Engineer: A histidine sits on one of the target's strands, a polar ring among many hydrophobic neighbours. It belongs to a DNA (cytosine-5-)-methyltransferase from Pseudomonadota, possibly just one domain, and our minibinder has 63 residues in two helices.

The target sequence is: MKNKIQNQLDNIVTLNNEKFTFIDLFAGIGGFRIAMENVGGRCVFSSEWDDKARQTYQVNFNDIPYGDITLKETKAAIPSKFDVLTAGFPCQPFSIAGVSKKKSLGRETGFLDKAQGTLFFDVAEIIGKHRPKIFLLENVKNLVSHDKGNTFKVIKGTLEELDYQIFYHVMNEKYYVHQNRERIFIVGFDIQY

The starting binder is: SREERERELERSFREFQERLDILLEMAEEAEEKGDIERVQQVWAVIFLEAFSMYDPIVEFRRQ

Backbone model:
């Protein structure tokens, strides 16, 4: 298996043909965008609120990312349809005791209303509304261990309630330092498609 | 048959998880070495692998 993957890596070529569209949330300097453009992706929306990262992104792509994805007007700027969502956000553990589902008669805000300031729930709202075929959530540090695993259970359950098939990979960075640090990557596929 | 398509999808999901595990470890190793080009190549392969999953997903949903 590693030999086949290494062969794929050695033979990657930049594709000129557009094959899918994607959005690039918490884009940083655009690492995901480079990879996706190499395989035929076209970026139709990006966001990043760090000024230095935004400046670098503009230099690299001649594109200015939108700023704060938690704002209603920023979410309104997201194209209605696209194939792939990526979000490389810093994981801030959150207490599920402070997160509650909120339902109002005649309102469609659901369980995400109480997630202000918790970037995952802003991303989950976007996923639920736009239904990308594929999403990738990267660099979610310490998520699996947080709150005895309850935080990850909520995140995984939220995405599965949106009818996505979830794959994840937990990485322990202790190989280079004498401490237990974990990162998690989550890939989701829309099984309604 | 639907049962055959279901088994094929489940196999495809298991194979994807195995590939994802390997690719993400390779990306982490490349990142720790500062090999930015390798990191980008690995992410490109990850996205190719993810998109290839839609062949079996679509086939499973076919009526």
């Amino acid at each position: 298996m590693k030999n086949k993957i290494q062969n794929q890596l050695d033979n990657i070529v930049t594709l000129n043909n557009e094959k899918f569209t994607f959005i690039d949330l918490f884009a940083g300097i655009g690492g995901f965008r480079i990879a996706m453009e190499n395989v035929g992706g076209r970026c139709v929306f990006s966001s990043e609120w760090d000024d230095k990262a935004r400046q670098t992104y503009q230099v690299n792509f001649n594109d200015i990312p939108y700023g704060d994805i938690t704002l209603k007007e920023t979410k309104a700027a997201i194209p209605s349809k696209f194939d792939v969502l990526t979000a490389g956000f810093p994981c801030q553990p959150f207490s599920i005791a402070g997160v509650s589902k909120k339902k109002s008669l005649g309102r469609e805000t659901g369980f995400l209303d109480k997630a202000q300031g918790t970037l995952f729930f802003d991303v989950a709202e976007i996923i639920g509304k736009h239904r990308p075929k594929i999403f990738l959530l990267e660099n979610v540090k310490n998520l699996v261990s947080h709150d005895k695993g309850n935080t990850f259970k909520v995140i995984k359950g939220t995405l599965e309630e949106l009818d996505y098939q979830i794959f994840y990979h937990v990485m322990n960075e202790k190989y280079y330092v004498h401490q237990n640090r974990e990162r998690i990557f989550i890939v989701g596929f829309d099984i309604q498609y | 048959s639907r049962e055959e398509r279901e088994r094929e999808l489940e196999r495809s999901f298991r194979e994807f998880q195995e590939r994802l595990d390997i690719l993400l470890e390779m990306a982490e190793e490349a990142e720790e070495k500062g090999d930015i080009e390798r990191v980008q190549q690995v992410w490109a392969v990850i996205f190719l692998e993810a998109f290839s999953m839609y062949d079996p997903i679509v086939e499973f949903r076919r009526q």

How far can we trust the comparisons?

Analyst: Every structure and binding effect here is computed, and nothing is measured. That histidine is the target's His169, which faces the binder's first helix.

Engineer: What does L24F do on that helix?

Analyst: The binder's Leu24 rests against the target's His169 and Phe185. The change is predicted to improve binding. Phenylalanine keeps both partners, and its flat ring probably suits these aromatic neighbours better, although binder Glu25 loses its hydrogen bond to His169. This variant becomes the working design.

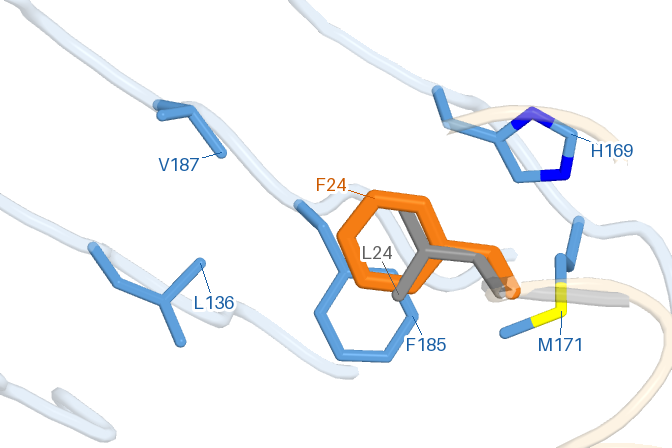
L24F, with the old side chain gray, the new one orange and target residues, including His169 and Phe185, blue. Dashes in these pictures mark polar contacts in a single prediction; the description keeps to bonds found in a majority of the models.

Engineer: And W43M, on the second helix?

Analyst: Binder Trp43 lies against the target's Phe32, Leu136 and Phe185. Predicted affinity is about the same. Methionine retains only Phe32, so the contacts alone don't explain this; a flexible hydrophobic chain may be enough. Trp43 stays.

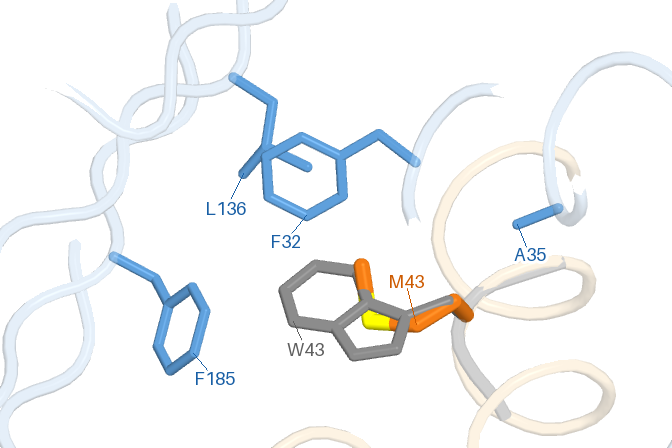
W43M beside the target's Phe32, Leu136 and Phe185.

Engineer: What about E49S?

Analyst: Binder Glu49 hydrogen-bonds to the target's Gln8. The modelled interface is no better or worse. Serine finds no lasting partner, while binder Arg38 gains a salt bridge to target Asp10, so the original bond may be dispensable or offset. We keep Glu49.

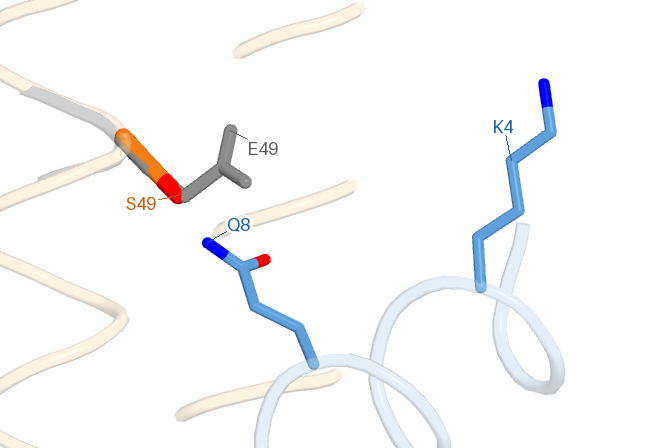
E49S with the target's Lys4 and Gln8.

Engineer: How does F47W fare?

Analyst: The binder's Phe47 sits among the target's Ala35, Met36, Thr86 and Leu136. This variant is predicted to bind more tightly. Tryptophan trades Ala35 for Val84 and keeps the others, and binder Glu25 regains its bond to target His169. The larger ring probably fills this space between helix and strands more completely. F47W joins the working design.

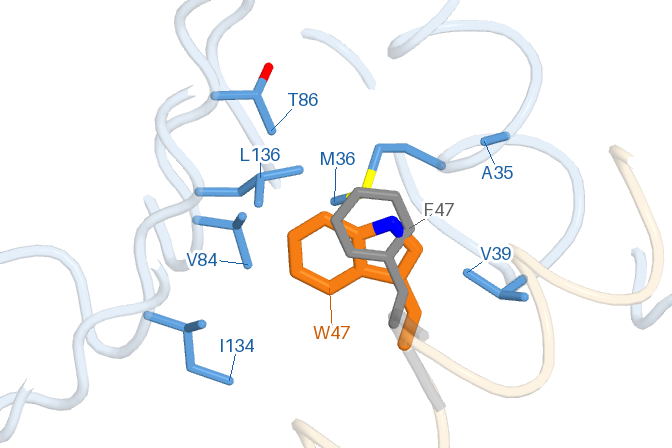
F47W among the target's Met36, Val84, Thr86 and Leu136.

Engineer: What happens with L23S?

Analyst: Binder Leu23, on the first helix, leans on the target's Ile5. Predicted affinity decreases. Serine only grazes Ile5, and binder Val42 loses target Leu9. A small polar group likely covers this hydrophobic helix face poorly, so Leu23 remains.

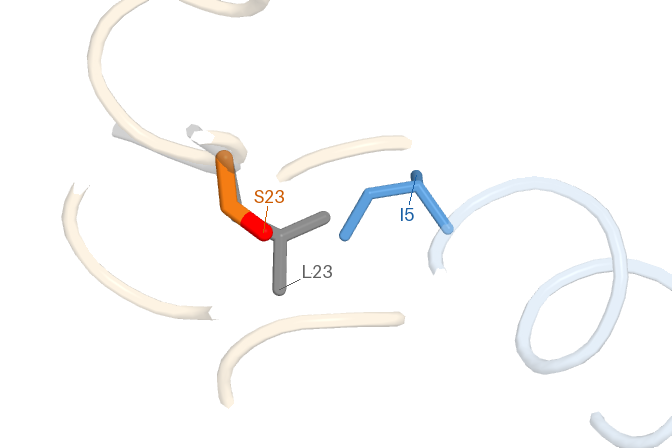
L23S next to the target's Ile5.

Engineer: And V45L?

Analyst: Binder Val45, on the second helix, touches the target's Leu9. Predicted binding hardly shifts. Leucine also reaches target Gln8 and Ile12, but binder Glu49 loses its bond to Gln8, and the effects may cancel. The change is not carried forward.

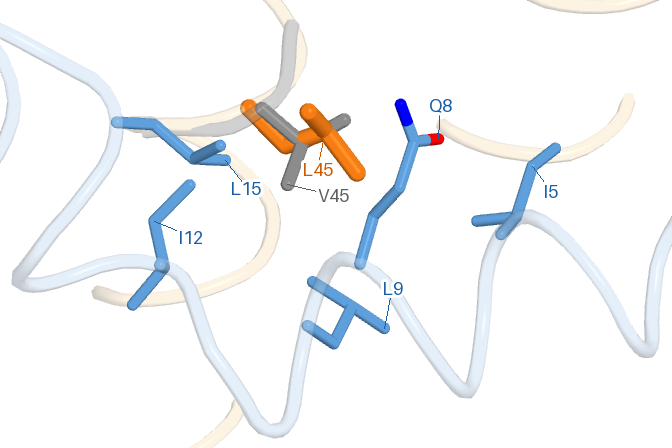
V45L with the target's Gln8, Leu9 and Ile12.

Engineer: What does W43Q do?

Analyst: In the working design, Trp43 meets the target's Phe32, Ala35, Leu136 and Phe185. The modelled interface deteriorates sharply. Glutamine just brushes Ala35, binder Glu25 loses target His169, and binder Glu28 loses its salt bridge to target Arg183. Since methionine is tolerated and is similar in size, the likely trouble is a polar amide in a hydrophobic hollow. Trp43 stays.

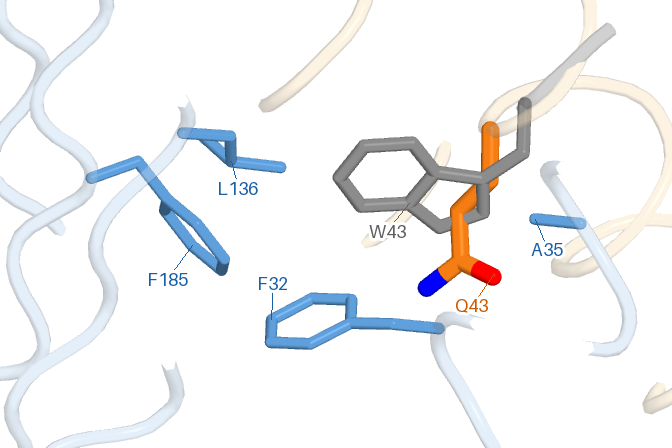
W43Q with the target's Phe32, Ala35, Leu136 and Phe185.

Engineer: How about I57S?

Analyst: Binder Ile57, late in the second helix, contacts the target's Phe189. The change is predicted to impair binding severely. Serine makes no stable contact, and binder Arg61 loses target Ile191. New contacts form elsewhere, but apparently cannot replace a well-fitted hydrophobic group here. We retain Ile57.

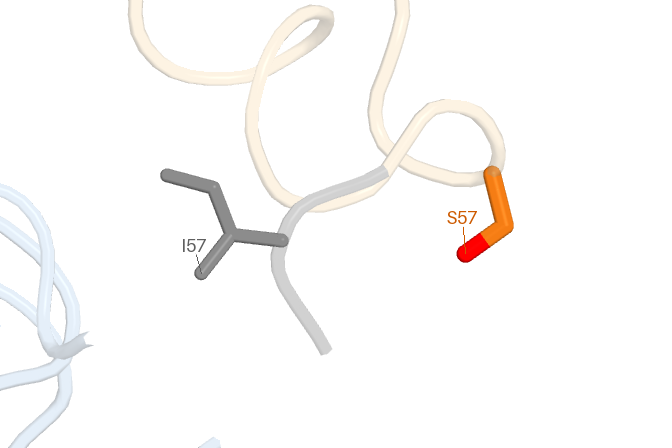
I57S, with the old binder laid onto the new pose and no target residue near enough to draw.

Engineer: And F16H?

Analyst: The binder's Phe16, on the first helix, lies against the target's Phe167 and Phe189. This variant is predicted to bind far more weakly. Its placement is too uncertain to read contacts from. Plausibly the smaller, more polar histidine ring is a poor partner for these phenylalanines. Phe16 is kept.

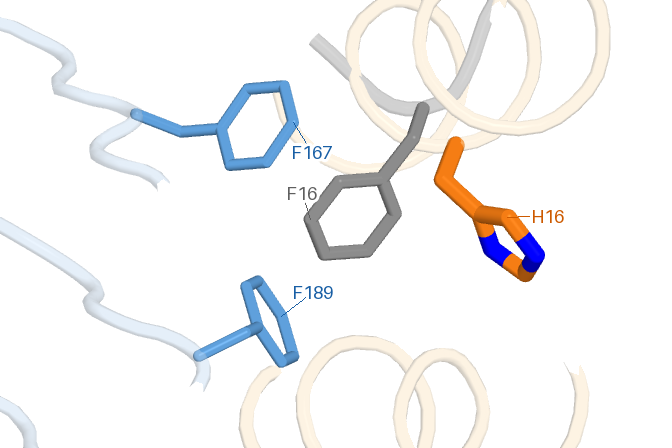
F16H with the target's Phe167 and Phe189.

Engineer: What comes of Q41W?

Analyst: Binder Gln41, on the second helix, touches the target's Ile12. Predicted affinity stays roughly level. Tryptophan meets target Leu9 instead, while binder Ile22 loses target Lys2 and Ile5. The position seems peripheral, with little to gain from bulk, and Gln41 remains.

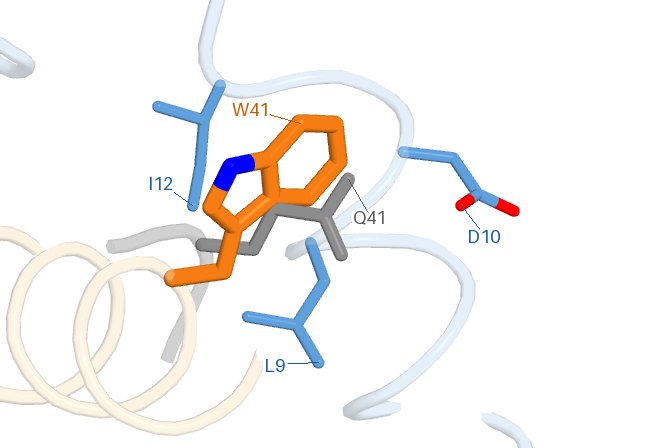
Q41W near the target's Leu9, Asp10 and Ile12.

Engineer: What about A50L?

Analyst: Binder Ala50, midway along the second helix, touches only the target's Phe189. The modelled interface improves. Leucine keeps Phe189 and adds target Ile134 and Val187, probably filling hydrophobic space that a methyl group leaves empty. Binder Glu25 also gains a hydrogen bond to the backbone of target Asn172. The working design takes on A50L.

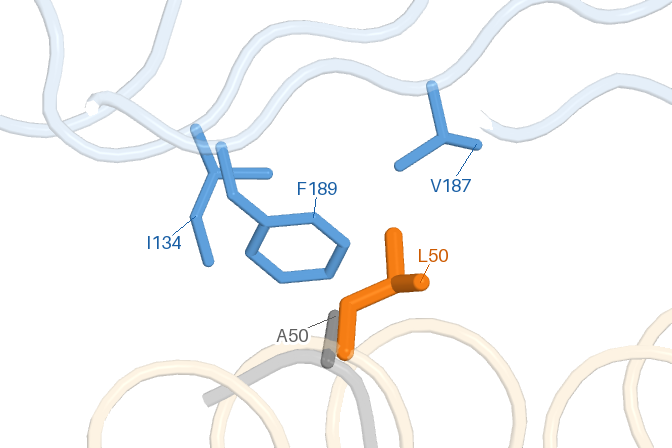
A50L against the target's Ile134, Val187 and Phe189.

Engineer: And I57W?

Analyst: Binder Ile57 now nestles against the target's Gln165, Phe167 and Phe189. Predicted affinity decreases steeply. Tryptophan keeps Gln165 and reaches target Ile191, but loses both phenylalanines. Taken with the serine variant, this suggests a spot that needs a hydrophobic group of moderate size. Ile57 stays.

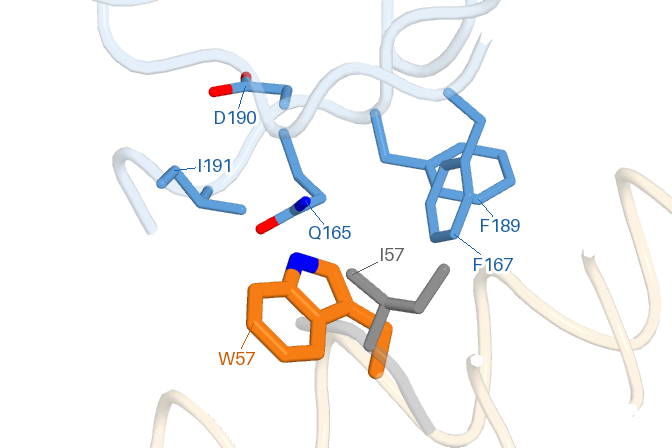
I57W with the target's Gln165, Phe167, Phe189 and Ile191.

Engineer: How does Q41K compare?

Analyst: At this stage, binder Gln41 only skims the target's Leu9 and Ile12. Predicted binding is essentially unchanged. Lysine touches them just as lightly and forms no salt bridge, which again suggests a permissive rim position. We keep glutamine.

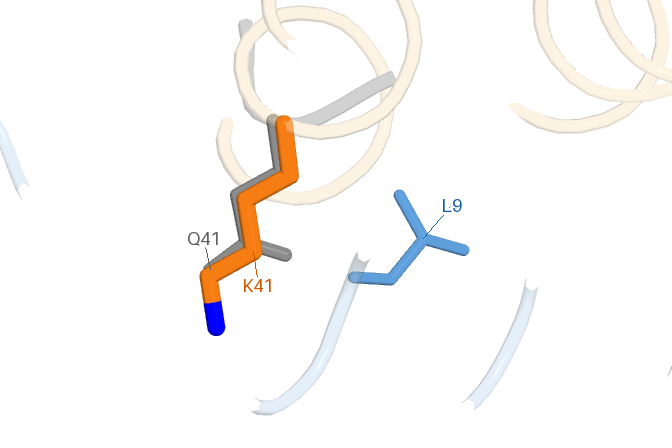
Q41K near the target's Leu9.

Engineer: What does V58I do?

Analyst: Binder Val58, toward the end of the second helix, is in faint contact with the target's Asp190. The modelled interface holds steady. Isoleucine reaches target Ile191, but that contact on a loop seems to add little. Val58 remains.

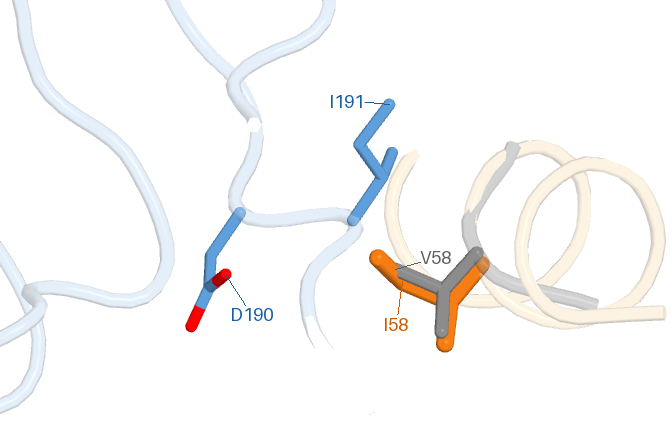
V58I beside the target's Asp190 and Ile191.

Engineer: And M26E?

Analyst: Binder Met26, on the first helix, covers the target's Ile5 and Leu9. The variant is predicted to bind about equally well. Glutamate merely brushes target Met1, and binder Ile22 and Leu23 both lose target Ile5, though binder Gln41 settles against Leu9. The contacts don't explain why this is tolerated when L23S is not. Met26 stays.

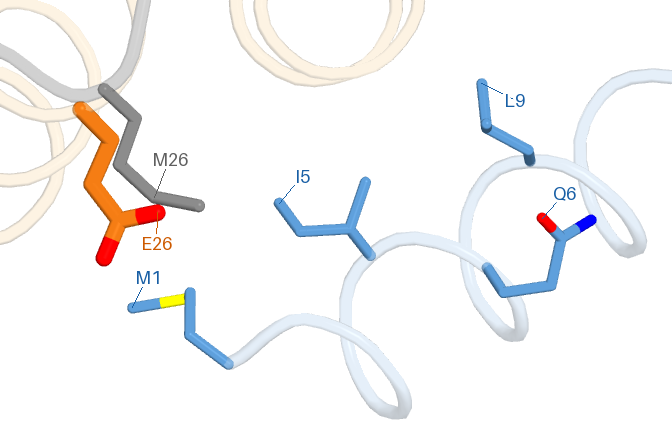
M26E with the target's Met1, Ile5, Gln6 and Leu9.

Engineer: Which design is best overall?

Analyst: The one carrying L24F+F47W+A50L. It is predicted to bind much more tightly than the starting binder, and its interface is modelled with confidence.

Its sequence is: SREERERELERSFREFQERLDILFEMAEEAEEKGDIERVQQVWAVIWLELFSMYDPIVEFRRQ

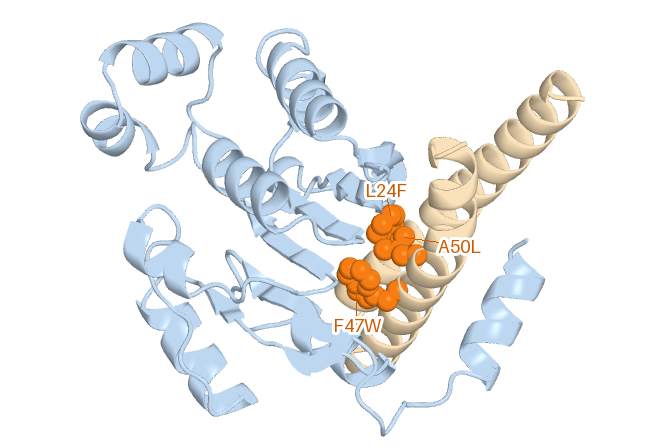
The whole final complex, with the target pale blue, the binder pale orange and the side chains that differ from the start as orange spheres.

Engineer: So what does this target want from a binder?

Analyst: The predictions favor close hydrophobic filling of its strands and the helix beside them. That means binder Phe24 against target His169 and Phe185, binder Trp47 among target Met36, Val84, Thr86 and Leu136, and binder Leu50 over target Ile134, Val187 and Phe189. The target's Phe167 and Phe189 appear best served by phenylalanine at binder position 16 and a medium aliphatic chain, isoleucine, at 57. Binder position 43 needs a sizeable hydrophobic group, either tryptophan or methionine, and leucine is preferred to serine at 23.

Polar contacts border this core, with binder Asp21 and Glu25 at target His169 and binder Glu28 and Glu31 at target Arg183, though no variant changes those residues. Binder positions 26, 41, 45, 49 and 58 accept the changes tried with no predicted gain. The predictions argue against polar replacements at 16, 23, 43 and 57, and against extra bulk at 57, where the fit already seems snug.